The starting design was a nanobody of 120 residues directed against the large ribosomal subunit protein bL21 from Candidatus Coatesbacteria. Every structure and binding outcome described here came from computation, and none was measured. Residues are numbered sequentially along each chain, rather than by an antibody convention.

Target sequence: MKAIVEIGGTQHIVEIGQEIVINRVEVPVGDDVVCDRVLGIIEDGDKVKVGKPVIEKSKVVFEVAEHIRGPKVIAFKFKKRKDYHKKKGHRQDLTRLKVKDIKV

Starting nanobody: DVQLVESGGGLVQPGGSLRLSCAASGDIFSILLTGWYRQAPGKQRELVATIFSNGATNYADSVKGRFTISRDNAKNTVYLQMNSLRPEDTAVYYCNAILKTRSGKYGQYWGQGTLVTVSS

Predicted structure:
């Protein structure tokens, strides 16, 4: 069984045990993130249920696996000055989630 | 293999209209949903509108009442009619589809994007 979820500004096809990476959420590692924007369910035998726009009472439970930073861009090409206004805009803060449960 | 190709982007003045098209081709058995996302420079990609196989539609609050998603199943094409355009609608617009291939595999597919610039 797979679910189609809207999370982190995009859509994912997921199943239990799968991991996805989204923009950072402020939830500690090991804690759950619940997504109630379930757009579809794909079951065995090609049985598909789609939402209007969401399937009510369905949710996907994720566990926060880790918080990571996006690719480290080495900005070492700075000559001898420091960027005094770019203190926070250089990295994507991301969160890896593991699908813990799909509640239909 | 599946391809999504967007077209219809361009430069338009505030208050103007554009119609985007997303043509799907290739190894397609059935389409579950198709949608439009957009990404402005330096911003994260965001959902604009989705149309589902059952005909249901979903819109971001920022475009409700101005944008309309529709489809032509004979052409495997989804449209985004964009009316009353504003400078904040400036972005690359991406088509996205979740569909089943003829081998029975479900997948998510993205187009290359089409640029919409709303500028006076």
């Amino acid at each position: 069984m797979k679910a189609i979820v809207e999370i982190g500004g995009t859509q994912h096809i997921v199943e239990i045990g799968q991991e996805i990476v989204i923009n950072r959420v402020e939830v500690p590692v090991g804690d759950d993130v619940v997504c109630d924007r379930v757009l579809g369910i794909i079951e065995d035998g090609d049985k598909v249920k789609v939402g209007k726009p969401v399937i009510e009472k369905s949710k996907v439970v994720f566990e926060v696996a880790e918080h990571i930073r996006g690719p480290k861009v080495i900005a070492f090409k700075f000559k001898k000055r420091k960027d005094y206004h770019k203190k926070k805009g250089h990295r994507q803060d991301l969160t890896r989630l593991k699908v813990k449960d799909i509640k239909v | 293999d599946v391809q999504l190709v967007e077209s219809g982007g361009g430069l338009v003045q505030p208050g103007g209209s554009l119609r985007l098209s997303c043509a799907a081709s290739g190894d397609i058995f059935s389409i579950l949903l198709t949608g439009w996302y957009r990404q402005a420079p330096g911003k994260q990609r965001e959902l604009v509108a989705t149309i589902f196989s059952n005909g249901a539609t979903n819109y971001a609050d920022s475009v409700k009442g101005r944008f309309t998603i529709s489809r032509d199943n004979a052409k495997n094409t989804v449209y985004l009619q964009m009316n009353s355009l504003r400078p904040e609608d400036t972005a690359v617009y991406y088509c996205n589809a979740i569909l089943k291939t003829r081998s029975g595999k479900y997948g998510q597919y993205w187009g290359q994007g089409t640029l919409v610039t709303v500028s006076s």

The nanobody lay against the target's strands and neighbouring loops. Its CDR2 covered target L39 and the stretch from V50 to P53, while L32 in CDR1 and Y106 in CDR3 shared target I42 and V48, and K100 formed a salt bridge with target D46. Nanobody I98 rested on target I4, Q11 and I13, and Y37, N96 and Q108 all hydrogen-bonded to that same Q11. In the framework, Q44 and R45 bonded to target N23 and T10, respectively. Each new design was made from, and compared with, the best so far, called the reference.

The first design carried Q108→Y in CDR3, where the glutamine had packed against target Q11 and hydrogen-bonded to its backbone. It scored below the reference. No reliable pose was obtained, but a rigid aromatic ring may have been unable to reproduce the bond made by the flexible amide.

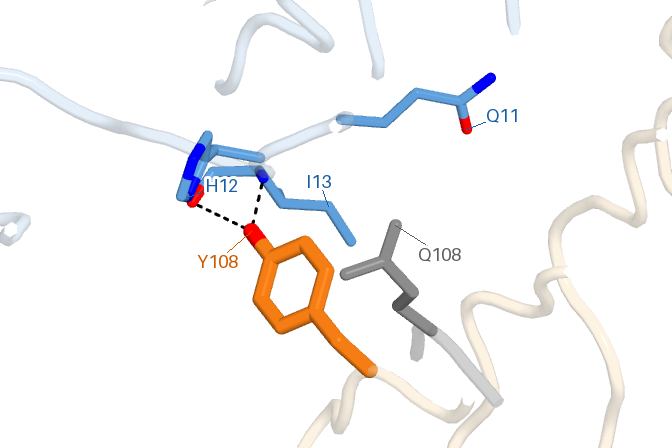
Q108→Y beside target Q11, H12 and I13, with the old side chain in gray, the new one in orange and target residues in blue. Throughout, dashed lines are the polar contacts of just the one model drawn; a bond that most other predictions lack is treated as absent in the text.

Y106→A removed a CDR3 ring that had rested on target I42 and V48 and offered its hydroxyl to D46. Computed binding went down. The model could not place this variant with confidence, though a methyl group would presumably leave the two branched target side chains largely uncovered.

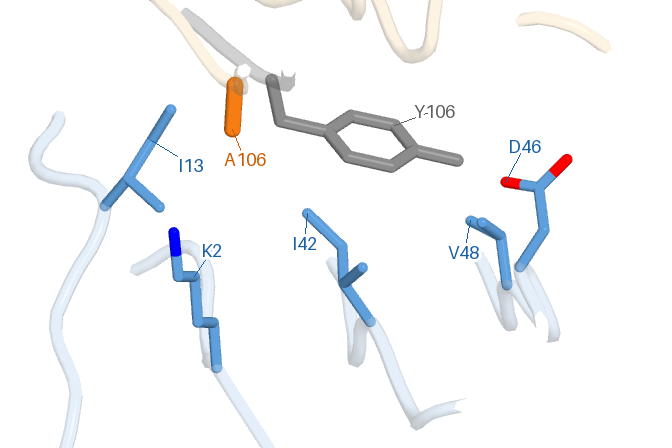
Y106→A laid onto the reference pose, near target I42, D46 and V48.

The next design combined F52→T and A56→E in CDR2 with I98→M in CDR3. The phenylalanine had touched target L39 and P53, the alanine K52, and the isoleucine I4, Q11 and I13. This design was predicted to bind worse. Its pose was uncertain, so there was no evidence that the glutamate paired with target K52, and no single substitution could be blamed.

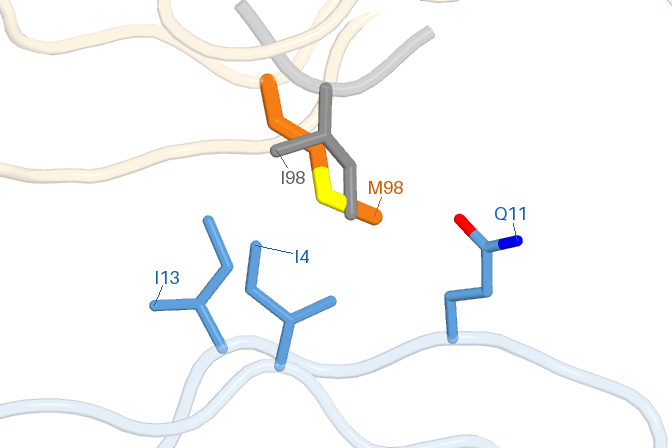
I98→M with target I4, Q11 and I13.

L32→V, N54→D and Y106→F together altered all three CDRs. The leucine and tyrosine had shared target I42 and V48, the tyrosine also bonding to D46, while the asparagine had packed on V50 and hydrogen-bonded to the backbone of G51. The variant was expected to be a weaker binder. With no dependable pose, the effects of a shorter side chain, a new charge and a missing hydroxyl could not be separated.

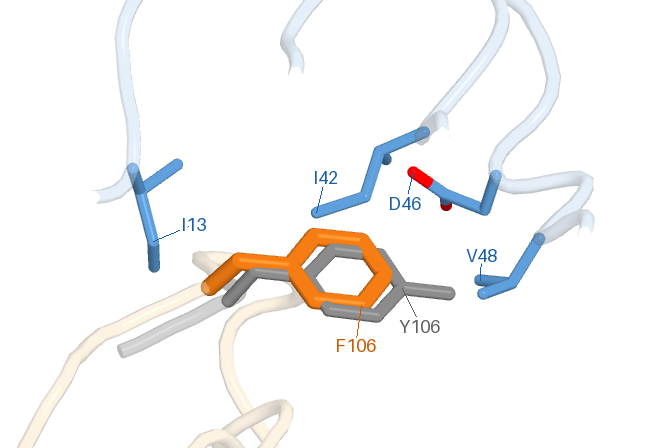
Y106→F among target I13, I42, D46 and V48.

I98→N, K100→Y and Y106→L all fell within CDR3, replacing the isoleucine over target I4, Q11 and I13, the lysine paired with D46, and the tyrosine over I42 and V48. The result scored below the reference and could not be placed reliably. Neither new residue at 100 or 106 could supply a positive charge for target D46, which was one of several possible costs.

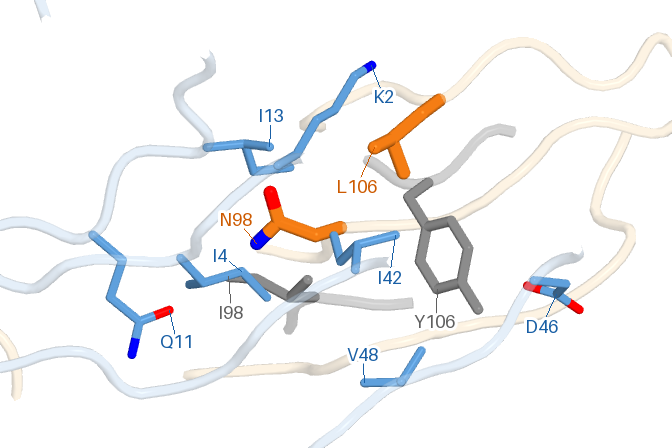
Y106→L and I98→N near target I4, Q11, I13, I42, D46 and V48.

Another design brought together L33→I, N54→Y and I98→M. L33, in CDR1, had only grazed target I4, Q11 and L39; N54 had held V50 and the G51 backbone; and I98 had lain on I4, Q11 and I13. Computed binding fell, and the pose was unresolved. Methionine at 98 had now appeared in two lower-scoring designs, but never alone, so its own effect remained unknown.

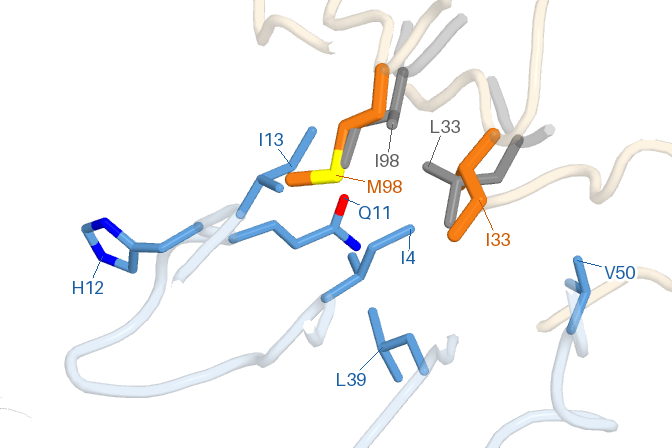
I98→M and L33→I with target I4, Q11, I13 and L39.

Y106→N exchanged the ring on target I42 and V48, and its bond to D46, for a short amide. The design was predicted to bind worse, without a trustworthy pose. Together with the alanine result, this suggested that the position needed a sizeable nonpolar surface, for which hydrogen-bonding ability was no substitute.

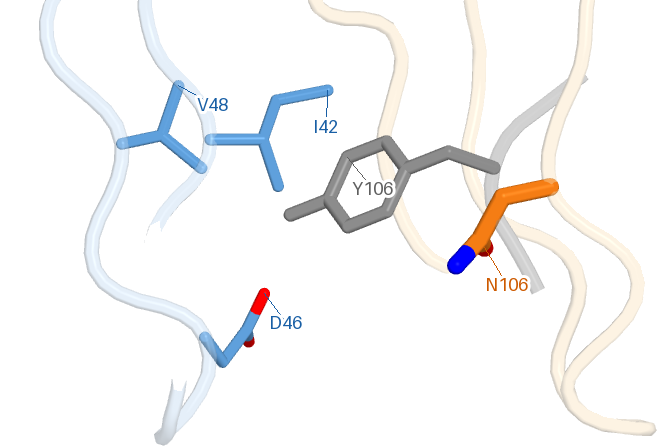
Y106→N laid onto the reference pose, beside target I42, D46 and V48.

T50→S took a methyl group from a CDR2 residue that made only slight contact with target Q11. The design scored about level with the reference. Serine stayed just as marginally in touch, while the hydrogen bonds from nanobody N96 to target Q11 and from Y106 to target D46 disappeared. Apparently neither the methyl group nor those bonds counted for much, and the threonine was kept.

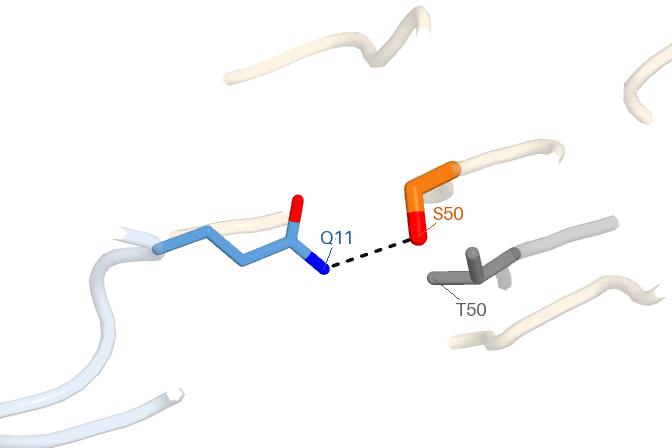
T50→S next to target Q11.

N54→V replaced the CDR2 amide that packed on target V50 and bonded to the G51 backbone. Computed binding dropped. Although the model settled on no pose, the substitution stood alone, and a reasonable inference was that nonpolar contact with target V50 could not make up for a lost backbone hydrogen bond.

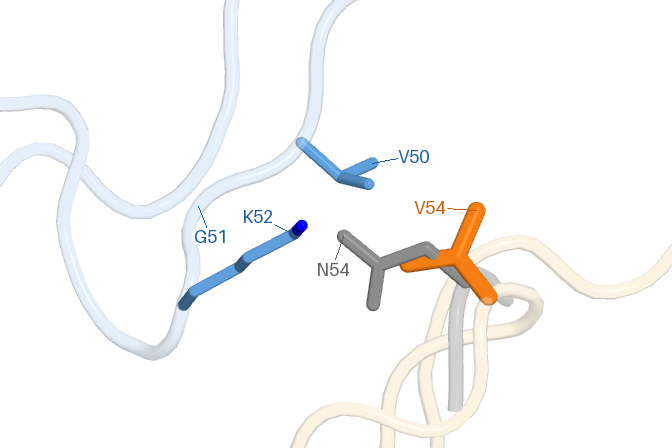
N54→V laid onto the reference pose, by target V50, G51 and K52.

N54→I was then combined with K100→F and G107→S. The asparagine had engaged target V50 and G51, the lysine had paired with D46, and the glycine had just brushed I13. This variant was expected to be a much weaker binder, and its placement was unreliable. It gave up polar anchors in both CDR2 and CDR3, and may also have restricted the backbone at 107, although the shares of these changes were unknown.

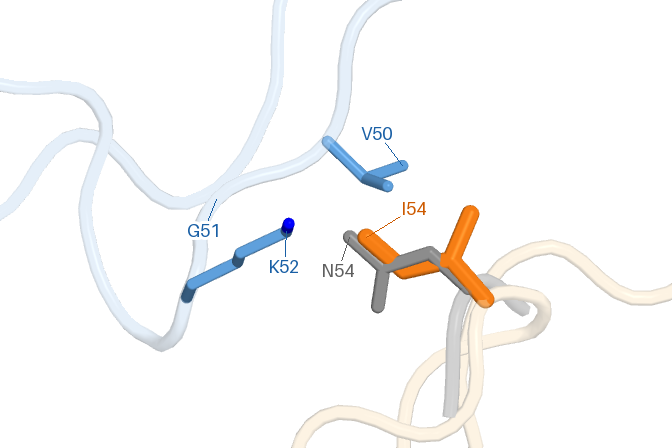
N54→I laid onto the reference pose, by target V50, G51 and K52.

S53→D introduced a charge at a CDR2 position that had scarcely reached target V50. The design scored below the reference and yielded no convincing pose. So slight a contact did not explain the result, though a carboxylate beside a valine might lose water without gaining a partner.

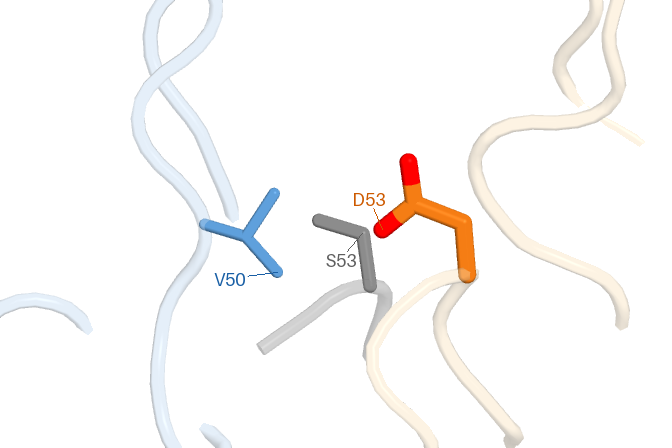
S53→D near target V50.

Q108→E kept the shape of the glutamine that packed on target Q11 and bonded to its backbone, but made it acidic. It was predicted to bind worse, and the pose was again uncertain. Glutamate cannot donate a hydrogen bond as an amide does, so this result and the tyrosine one were both consistent with a need for a well-placed amide.

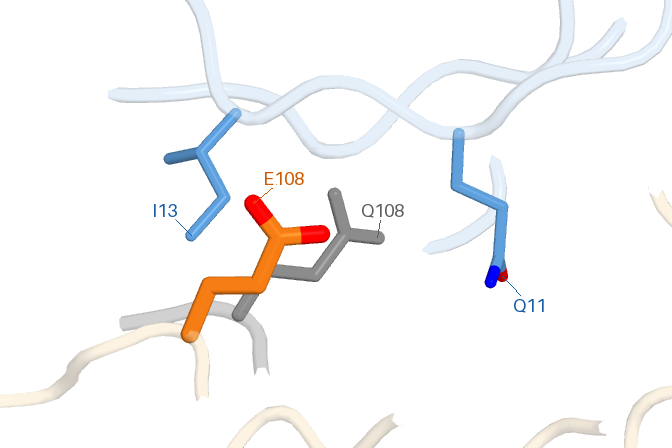
Q108→E with target Q11 and I13.

N58→M lengthened a CDR2 side chain that had packed only on target P53. Computed binding rose sharply, and the design became the reference. Methionine kept the proline contact and also reached target L39, probably because a flexible, nonpolar chain suited that hydrophobic pair better than a short amide. The contacts around target Q11 also shifted: nanobody L47 packed against it and T50 hydrogen-bonded to it, while Y37 lost its packing and bond there and N96 lost its bond.

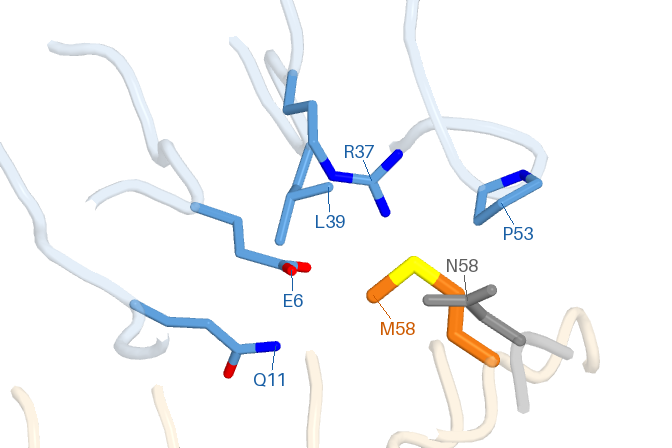
N58→M with target E6, Q11, R37, L39 and P53.

On this background, Y106→F removed only the hydroxyl from a ring that packed on target I42 and V48 but no longer bonded to D46. The design scored below the new reference. Phenylalanine preserved both ring contacts, and nanobody K100 gained packing on target D46, so the contacts offered no explanation for the decline.

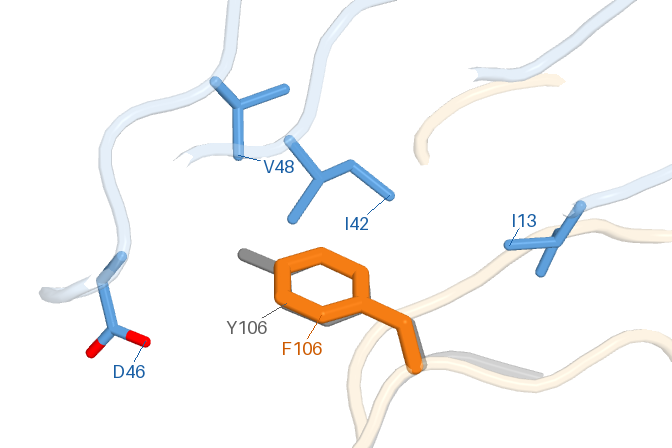
Y106→F among target I13, I42, D46 and V48.

L33→Y, F52→T and N54→G came next. In the reference, L33 packed on target L39, F52 spanned L39, V50 and P53, and N54 bonded to the G51 backbone while touching K52. The variant was predicted to bind far worse and had no credible pose. Stripping CDR2 of both a broad nonpolar side chain and its amide was a plausible cause, as was crowding by the new tyrosine.

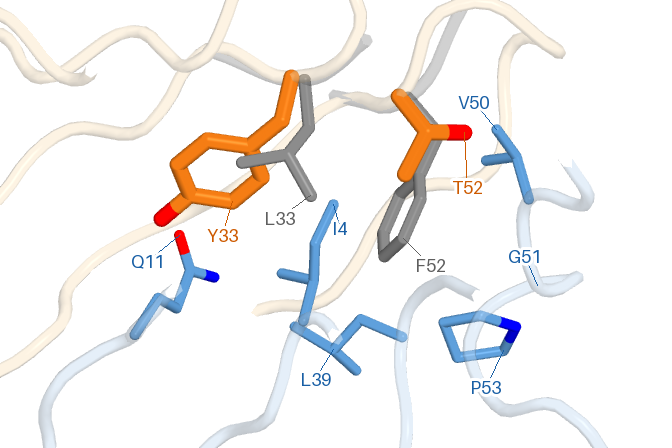
F52→T and L33→Y laid onto the reference pose, near target I4, Q11, L39, V50 and P53.

L33→G, N54→L and T57→I changed the leucine on target L39, the asparagine at G51 and K52, and a CDR2 threonine at the fringe of P53. Computed binding went down steeply, with no reliable placement. The causes could not be separated, but every design lacking N54 had scored below its reference, in keeping with a role for its backbone hydrogen bond.

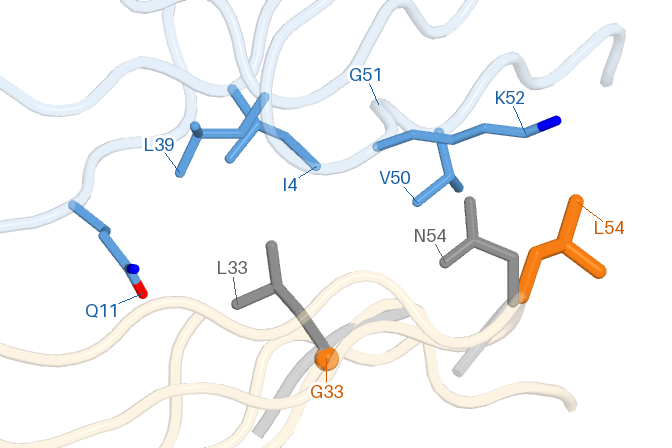
N54→L and L33→G laid onto the reference pose, near target I4, L39, V50, G51 and K52.

F52→L, Y106→K and G107→M replaced the ring over target L39, V50 and P53, the ring over I42 and V48, and the glycine lightly touching I13. The design scored far below the reference, and its pose could not be established. A charged lysine seemed poorly matched to the hydrophobic target pair, and methionine may have strained the loop, though neither was tested alone.

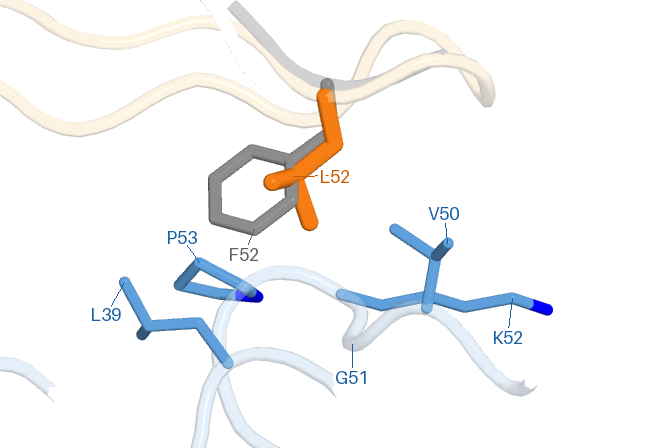
F52→L laid onto the reference pose, against target L39, V50, G51, K52 and P53.

F52→L was also combined with N96→T and Y106→F. Here the old residues had covered target L39, V50 and P53, grazed Q11, and packed on I42 and V48, respectively. This design was expected to be a stronger binder, and all three substitutions were carried forward. Leucine left target L39 but lay on V50, G51 and P53, threonine packed on Q11, and phenylalanine retained I42 and V48. Nanobody Y37 gained packing on target G9 and hydrogen bonds to Q11 and the T10 backbone, while Q44 lost its bond to target N23 and L47 its contact with Q11. Since Y106→F alone had lowered computed binding, the gain probably arose from the other substitutions or from the combination.

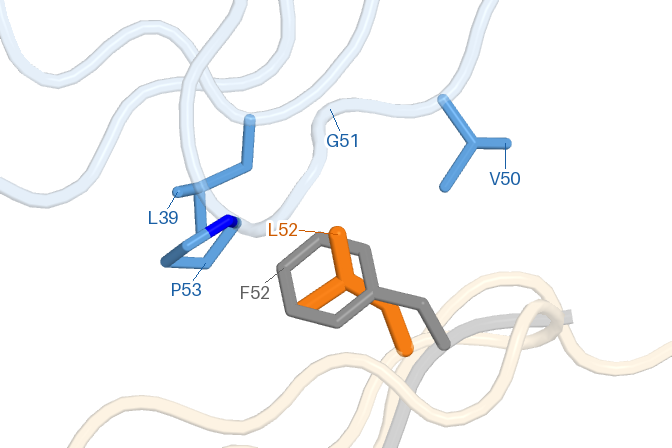
F52→L against target L39, V50, G51 and P53.

I98→S put a small polar residue in place of the isoleucine on target I4, Q11 and I13. Computed binding went up, and the design became the reference. Serine still touched target I4 and I13 but released Q11. Nanobody L32 and L33 now packed on target I4 and N54 on V50, although Y37 lost its hydrogen bond to Q11. The smaller side chain may have made room for the CDR1 leucines to settle against the target.

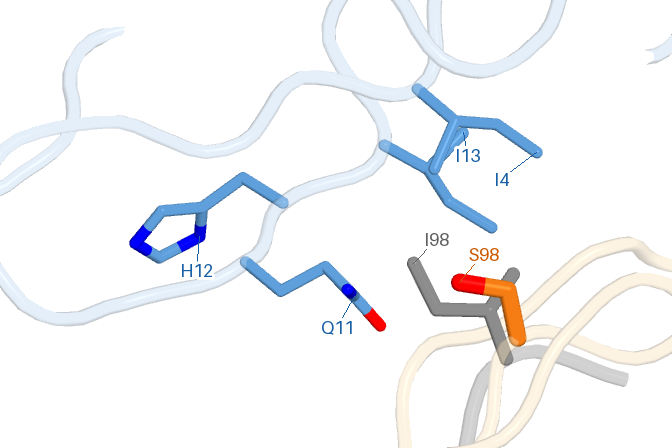
I98→S with target I4, Q11, H12 and I13.

This last design, carrying F52→L, N58→M, N96→T, I98→S and Y106→F, was the best overall. It had a confidently modelled interface and was predicted to bind far better than the starting nanobody.

Final nanobody: DVQLVESGGGLVQPGGSLRLSCAASGDIFSILLTGWYRQAPGKQRELVATILSNGATMYADSVKGRFTISRDNAKNTVYLQMNSLRPEDTAVYYCTASLKTRSGKFGQYWGQGTLVTVSS

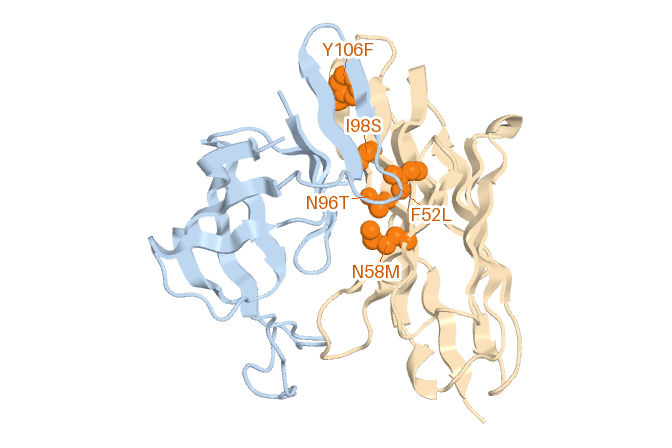
The final complex, with the target in pale blue, the nanobody in pale orange and the side chains that differ from the start as orange spheres.

Taken together, the predictions favored nonpolar coverage of the target's hydrophobic patches, held in register by a few polar contacts. The clearest gain came from methionine at nanobody position 58, bridging target L39 and P53, with leucine at 52 accepted beside it. Target I42 and V48 were best served by an aromatic ring at 106, tyrosine or phenylalanine depending on the background. Over target I4 and I13, a small serine at 98 was preferred to isoleucine, with L32 and L33 supplying the nonpolar packing on I4.

Among polar residues, the predictions favored keeping N54 for the target G51 backbone and Q108 beside target Q11. The salt bridge from K100 to target D46 also persisted, though the lysine was never replaced alone, as did the framework contacts of Y37 and R45 around target T10. The changes to avoid, on this computed evidence, were small side chains at 106, loss of the amide at 54, tyrosine at 108, and acidic residues at 53 or 108.